User: The target is bacterial large ribosomal subunit protein bL21: MYIVFEKDGFQYVADKGDVLKLQKIDVPEGEKIIIDKVLLLKDNDNVEIGKPYIEGVKLEAEVVEHGHDPTIIVYKYKRRKNYRRKKGHRQLYTRVKITNVLREE
The starting nanobody, numbered sequentially, is: QVQLVESGGGLVQAGGSLRLSCAASGFTFSRHSMYWYRQAPGKEREWVAAIYSDGGDTRYADSVKGRFTISRDNAKNTVYLQMNSLKPEDTAVYYCNVLVRKRGGPVRNYWGQGTQVTVSA

Predicted complex (target, then binder):
Amino acid sequence: MYIVFEKDGFQYVADKGDVLKLQKIDVPEGEKIIIDKVLLLKDNDNVEIGKPYIEGVKLEAEVVEHGHDPTIIVYKYKRRKNYRRKKGHRQLYTRVKITNVLREE
Amino acid sequence: QVQLVESGGGLVQAGGSLRLSCAASGFTFSRHSMYWYRQAPGKEREWVAAIYSDGGDTRYADSVKGRFTISRDNAKNTVYLQMNSLKPEDTAVYYCNVLVRKRGGPVRNYWGQGTQVTVSA
Repeated sequence: MYIVFEKDGFQYVADKGDVLKLQKIDVPEGEKIIIDKVLLLKDNDNVEIGKPYIEGVKLEAEVVEHGHDPTIIVYKYKRRKNYRRKKGHRQLYTRVKITNVLREE
Repeated sequence: QVQLVESGGGLVQAGGSLRLSCAASGFTFSRHSMYWYRQAPGKEREWVAAIYSDGGDTRYADSVKGRFTISRDNAKNTVYLQMNSLKPEDTAVYYCNVLVRKRGGPVRNYWGQGTQVTVSA
């Protein structure tokens, strides 16, 4: 099943069961989250397209891990020669697995 | 209307086994992933195992891997937790859990009443 969803202002394309890196979510590993904004679902010949979001559909996802993007090393230069000063910019992330498409009961 | 009813808890010696059951109703069981959680005295509730709706793929907390097995029977609307090689640290109330979205409402966690598992040294 092909899915397009939005989370925190970014759009993602995934298949059900995929693991994706999102901005940090303060939820423990193994716990569930809900993704509210689903733009498109495609299951073989069945396509649902939102305006902009599909009403009645949410995604269930599981937190797989929390982490940091690699430290971004910013080199500062002096006019006479190159100096290297390590400056880090950390981007916290949460990997999630898309585990289910929840419809209204 | 969503109901989850756990059973099968009890007192067992370390190294023993128990099989928990959770009878579910009020939602389309086969379309929902099912979860086991546990809560030991004085601790927060923690995730133990999951069985997904899509062919029964499973996942376990590190503390129970290789000892516990989650399974489901969609014909009986029931999820199971086979607990082998039990340890005193497995002592907890065990809860069945599901996320369901009712018509006109938000997605909500539903919990059973829990079943006590006590593992004696």

Expert: All structures and binding changes here are computed, not measured.

User: What does Y52E in the nanobody's CDR2 do?

Expert: It is expected to hurt. Tyr52 hydrogen-bonds to target Glu62 and rests against Lys97 and Thr99, whereas glutamate offers only a salt bridge to Lys97. Losing the ring and placing an acid near Glu62 probably outweigh that gain.

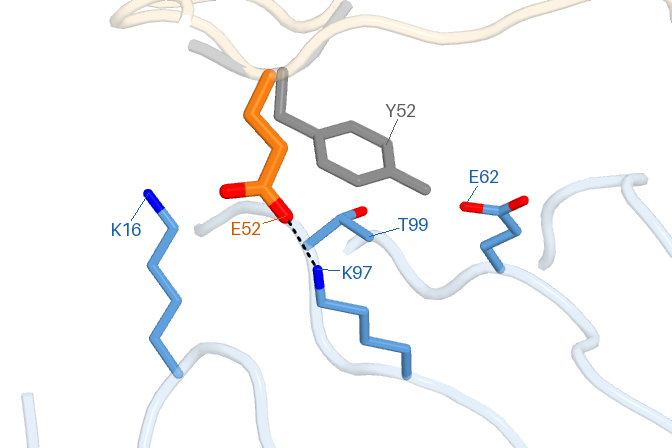
Y52E by target Lys16, Glu62, Lys97 and Thr99, with the old side chain gray, the new orange and the target's residues blue. Dashes in these pictures mark polar contacts in a single prediction; some don't hold up in repeat predictions, and the text doesn't count them.

User: Back on the starting design, what about H32Q, Y35T and D54N?

Expert: They are predicted to be very damaging, leaving no reliable placement for the binder. In CDR1, His32 meets target Glu105, while Tyr35 lies against target Lys32 and hydrogen-bonds to Glu60. CDR2's Asp54 touches target Lys16. Threonine may be too short to replace tyrosine, but the effects can't be separated.

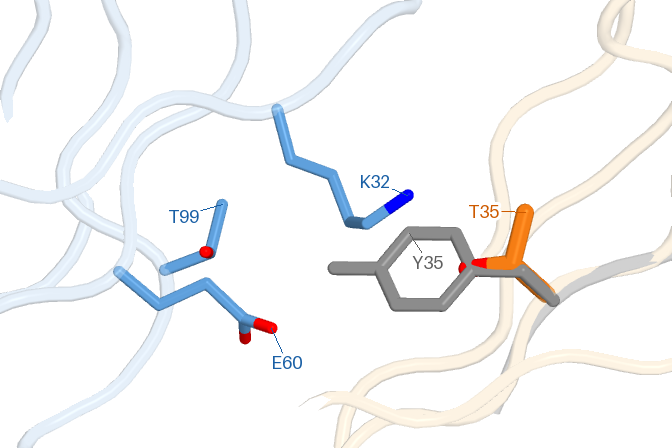
Y35T laid onto the earlier pose, by target Lys32, Glu60 and Thr99.

User: And L99I with G104Y, in CDR3?

Expert: The pair underperforms in silico. Ile99 keeps leucine's contacts with target Lys32 and Glu60 and adds Ile34, but Tyr104 finds no lasting partner. Binder Ser33 also loses its hydrogen bond to Glu60, which may contribute.

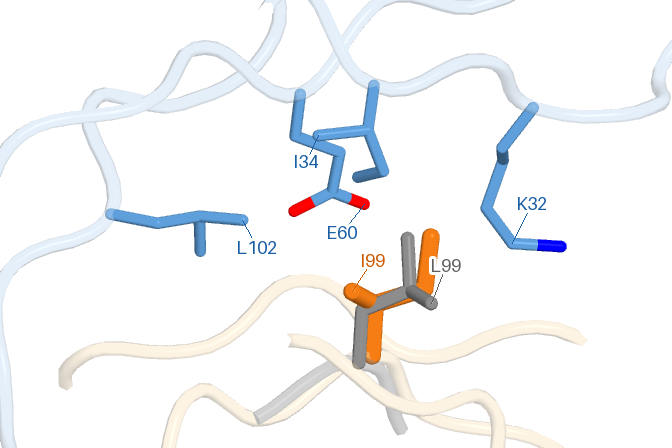
L99I beside target Lys32, Ile34, Glu60 and Leu102.

User: How do Y35K and N109H fare?

Expert: They are expected to reduce affinity sharply, and no dependable pose emerges. Lysine removes the Tyr35 ring and would put positive charge near target Lys32, a plausible cause. CDR3's Asn109 only grazes that lysine, though its mutation could matter too.

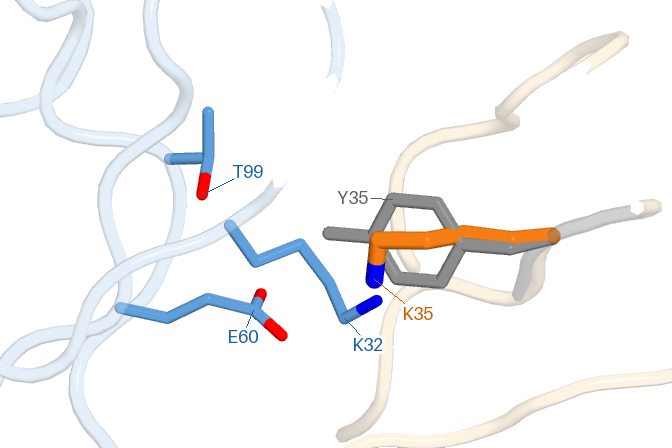
Y35K laid onto the earlier pose, by target Lys32, Glu60 and Thr99.

User: What happens with S33N, R59K and R101G?

Expert: These are expected to hurt badly, and the binder's position becomes uncertain. Ser33 hydrogen-bonds to target Glu60, and CDR2's Arg59 forms a salt bridge with target Glu62. CDR3's Arg101 stretches across target Gly56 and Lys58 and pairs with Glu104, side-chain contacts that glycine cannot supply.

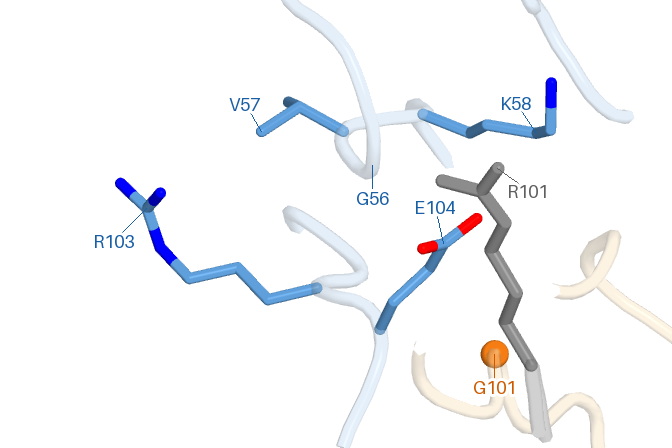
R101G near target Gly56, Val57, Lys58, Arg103 and Glu104.

User: And S33N alone?

Expert: It is predicted to be advantageous and becomes the working design. Asn33 keeps the hydrogen bond to target Glu60, sits against that residue and also bonds to Thr99, probably thanks to its longer amide side chain. The previous round's loss therefore seems to involve R59K, R101G or both.

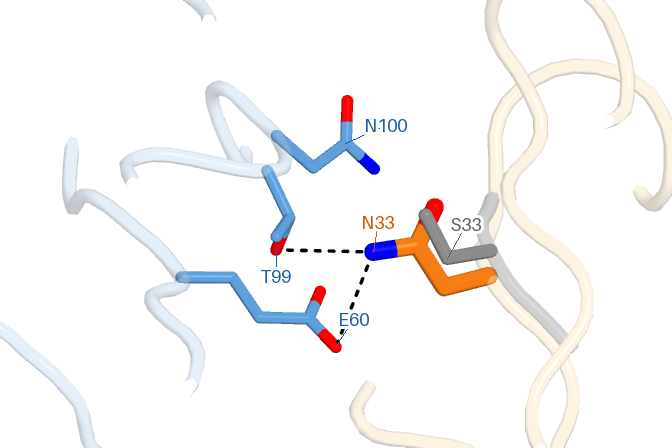
S33N beside target Glu60, Thr99 and Asn100.

User: From there, what about F27H, N33G and S53N?

Expert: This variant heavily underperforms in silico. Gly33 gives up the bonds to target Glu60 and Thr99, and His27 only brushes target Glu105, which Phe27 leans against. Asn53, like serine, stays marginal. The weakened CDR1 contacts are the likeliest explanation.

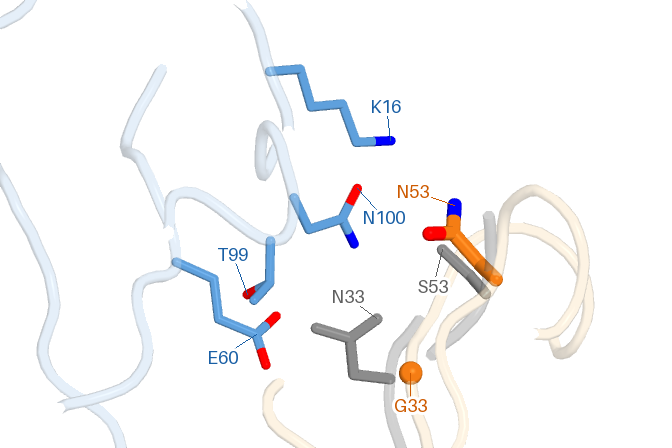
N33G and S53N near target Lys16, Glu60, Thr99 and Asn100.

User: What do D54E, K102M and V107E do?

Expert: A large drop in affinity is predicted, with no trustworthy pose. Asp54 has a salt bridge to target Lys16, while binder Lys102 hardly engages. CDR3's Val107 nestles against target Ile34, Lys58 and Leu102, a largely nonpolar patch where a carboxylate could be costly, though this round doesn't isolate it.

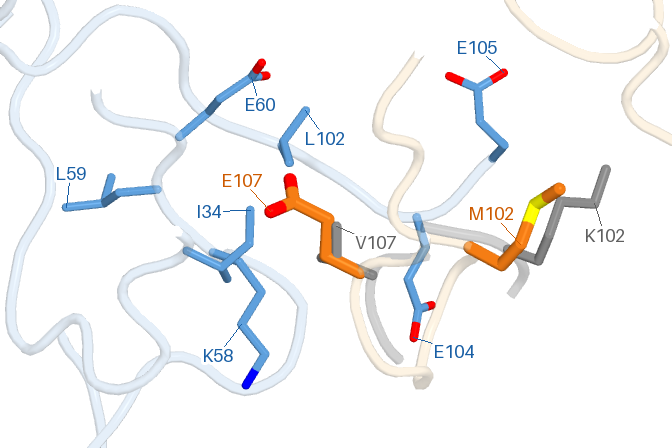
V107E and K102M laid onto the earlier pose, by target Ile34, Lys58, Leu59, Glu60, Leu102, Glu104 and Glu105.

User: What about R101L, R103K and N109D in CDR3?

Expert: They are expected to enhance affinity, and all are carried forward. Leu101 gives up arginine's salt bridge to target Glu104 but removes a like charge near Lys58. It adds contact with target Val57, Leu102 and Arg103 while retaining the backbone bond to Glu105. Binder Lys103 trades its own backbone bond to Glu105 for contact with Glu104, and Asp109 turns a hydrogen bond with target Lys32 into a salt bridge. Better packing and charge matching may both contribute.

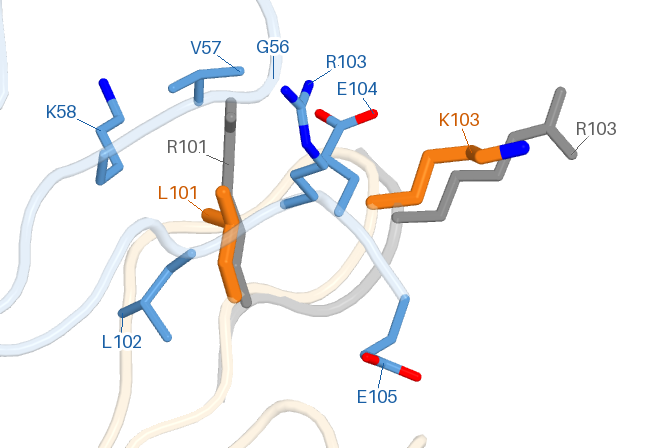
R101L and R103K by target Gly56, Val57, Lys58, Leu102, Arg103, Glu104 and Glu105.

User: And adding D57E and L99A?

Expert: The pair outperforms the working design in silico and replaces it. In CDR2, Asp57 has no steady partner, but the longer glutamate reaches target Lys97 for a salt bridge. Ala99 still touches target Lys32 while releasing Glu60. Framework Trp47 gains contact with target Glu31, and Tyr52 with Glu62, so the smaller residue may let the binder settle differently. Neither mutation is tested alone.

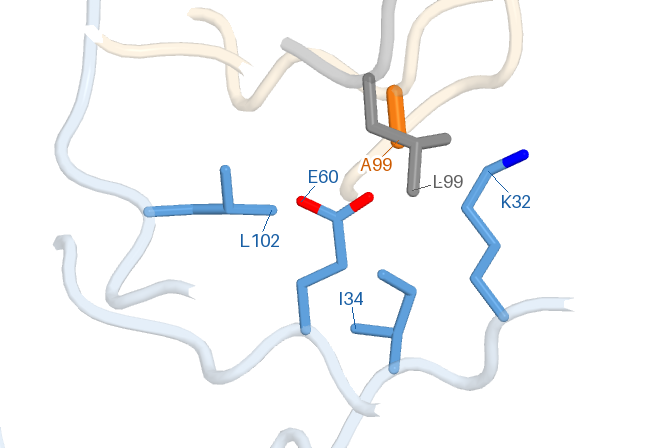
L99A beside target Lys32, Ile34, Glu60 and Leu102.

User: How does T28R in CDR1 compare?

Expert: It is predicted to be tolerated, with no clear gain, so Thr28 stays. Threonine hydrogen-bonds to target Glu105 through both backbone and side chain. Arginine keeps the backbone bond, forms a salt bridge there and bonds to Glu104's backbone. These exposed polar contacts may add little in competition with water.

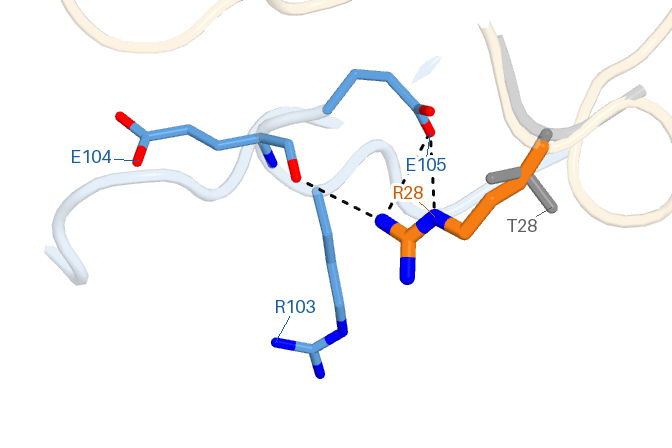
T28R near target Arg103, Glu104 and Glu105.

User: What about E57K, K102W and K103M?

Expert: Predicted binding is about unchanged, and the working design stands. Lys57 loses the salt bridge to target Lys97. Trp102 lies against target Glu105, which lysine scarcely reached, and Met103 preserves the contact with target Glu104. Gains and losses may cancel, or each may be small.

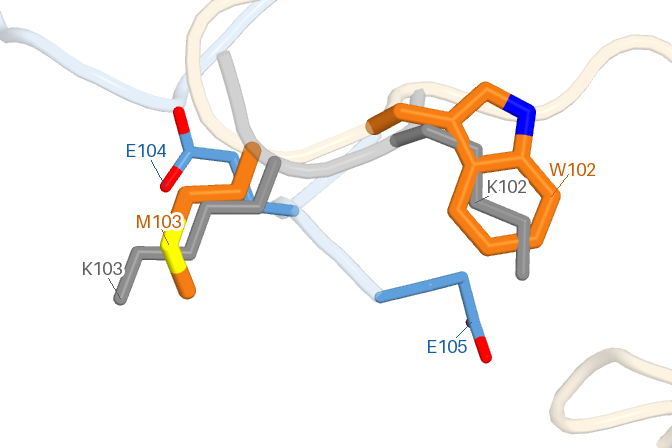
K103M and K102W beside target Glu104 and Glu105.

User: And Y35I with L101I?

Expert: Together they are expected to hurt severely. Ile35 loses tyrosine's hold on target Lys32 and Glu60 and merely skims Asn100. Ile101 retains most of leucine's contacts, apart from target Gly56, and adds a backbone bond to target Arg103. That makes position 35 the stronger suspect.

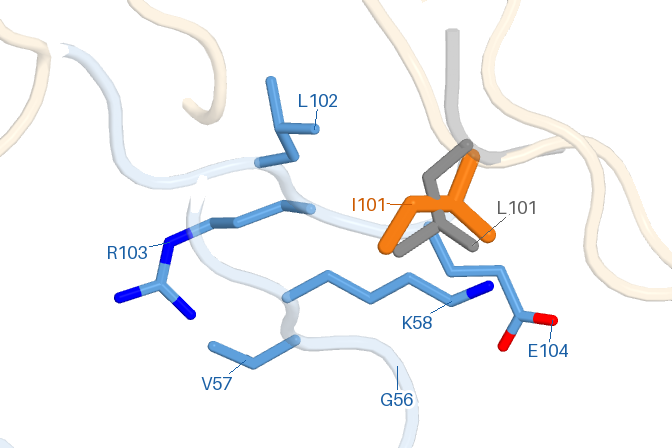
L101I by target Gly56, Val57, Lys58, Leu102, Arg103 and Glu104.

User: What comes of Y35R, Y52W and R59K?

Expert: They are predicted to be highly damaging, and the binder shifts. Arg35 pairs with target Glu60 but brings positive charge close to Lys32. Trp52 leaves target Glu62 and Thr99 for Lys16, and Lys59 fails to keep arginine's salt bridge to Glu62. One new ion pair apparently cannot replace those anchors.

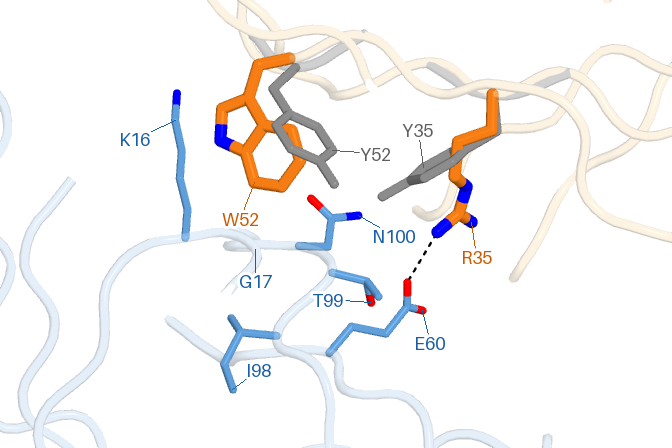
Y52W and Y35R, with the old binder laid onto the new pose, by target Lys16, Gly17, Glu60, Ile98, Thr99 and Asn100.

User: How about F27D and R59F?

Expert: Expected affinity falls steeply. Asp27 loses phenylalanine's contact with target Glu105, perhaps through repulsion, and binder Thr28 and His32 also lose contacts there. Phe59 touches target Glu62 and Lys97, removing a like charge near the lysine but sacrificing the salt bridge to the glutamate.

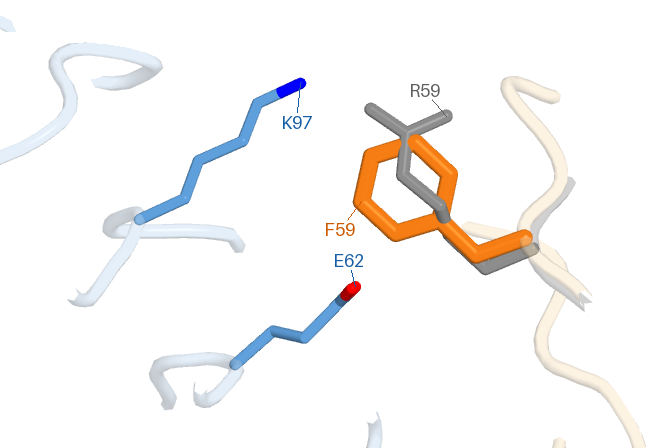
R59F beside target Glu62 and Lys97.

User: And H32Q, Y35L and L101Y?

Expert: The combination underperforms by a wide margin in silico, and the pose moves. Tyr101 preserves leucine's contacts, and Gln32 hydrogen-bonds to target Glu105, where histidine rested. Leu35, however, leaves target Lys32 and Glu60 for Thr99 and Asn100, while binder Phe27 and Thr28 lose their grip on Glu105. Removing Tyr35 may be what lets the binder slide.

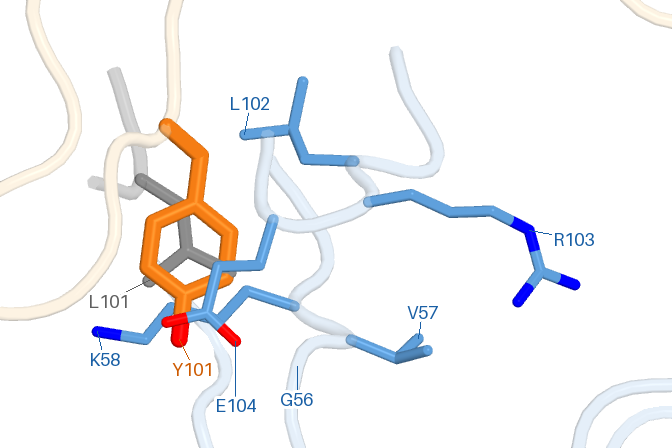
L101Y by target Gly56, Val57, Lys58, Leu102, Arg103 and Glu104.

User: Which design is best overall?

Expert: The working design from round ten, carrying S33N, D57E, L99A, R101L, R103K and N109D. It far outperforms the start in silico, with a confidently modelled interface.

Its sequence is: QVQLVESGGGLVQAGGSLRLSCAASGFTFSRHNMYWYRQAPGKEREWVAAIYSDGGETRYADSVKGRFTISRDNAKNTVYLQMNSLKPEDTAVYYCNVAVLKKGGPVRDYWGQGTQVTVSA

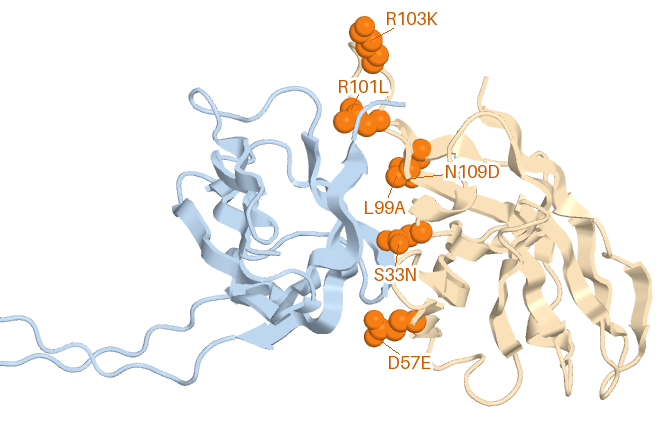
The final complex, with the target pale blue, the binder pale orange and side chains that differ from the start as orange spheres.

User: What does this target want from a binder?

Expert: The predictions favor tyrosines at binder positions 35 and 52, combining ring packing with hydrogen bonds to target Glu60 and Glu62. They also favor Asn33 linking target Glu60 and Thr99, Phe27 against target Glu105, and Arg59 paired with Glu62. In CDR3, nonpolar Leu101 and Val107 suit the surface around target Lys58 and Leu102, and alanine suffices at 99. Acids at binder positions 54, 57 and 109 complement target Lys16, Lys97 and Lys32, although 57 seems negotiable, as do 28, 102 and 103.

The predictions argue against an acid at 52, and probably at 27 or 107. Every variant replacing Tyr35, Phe27 or Arg59 fares much worse in silico, though always alongside other mutations. Of the changes carried forward, only S33N is shown to help predicted binding by itself.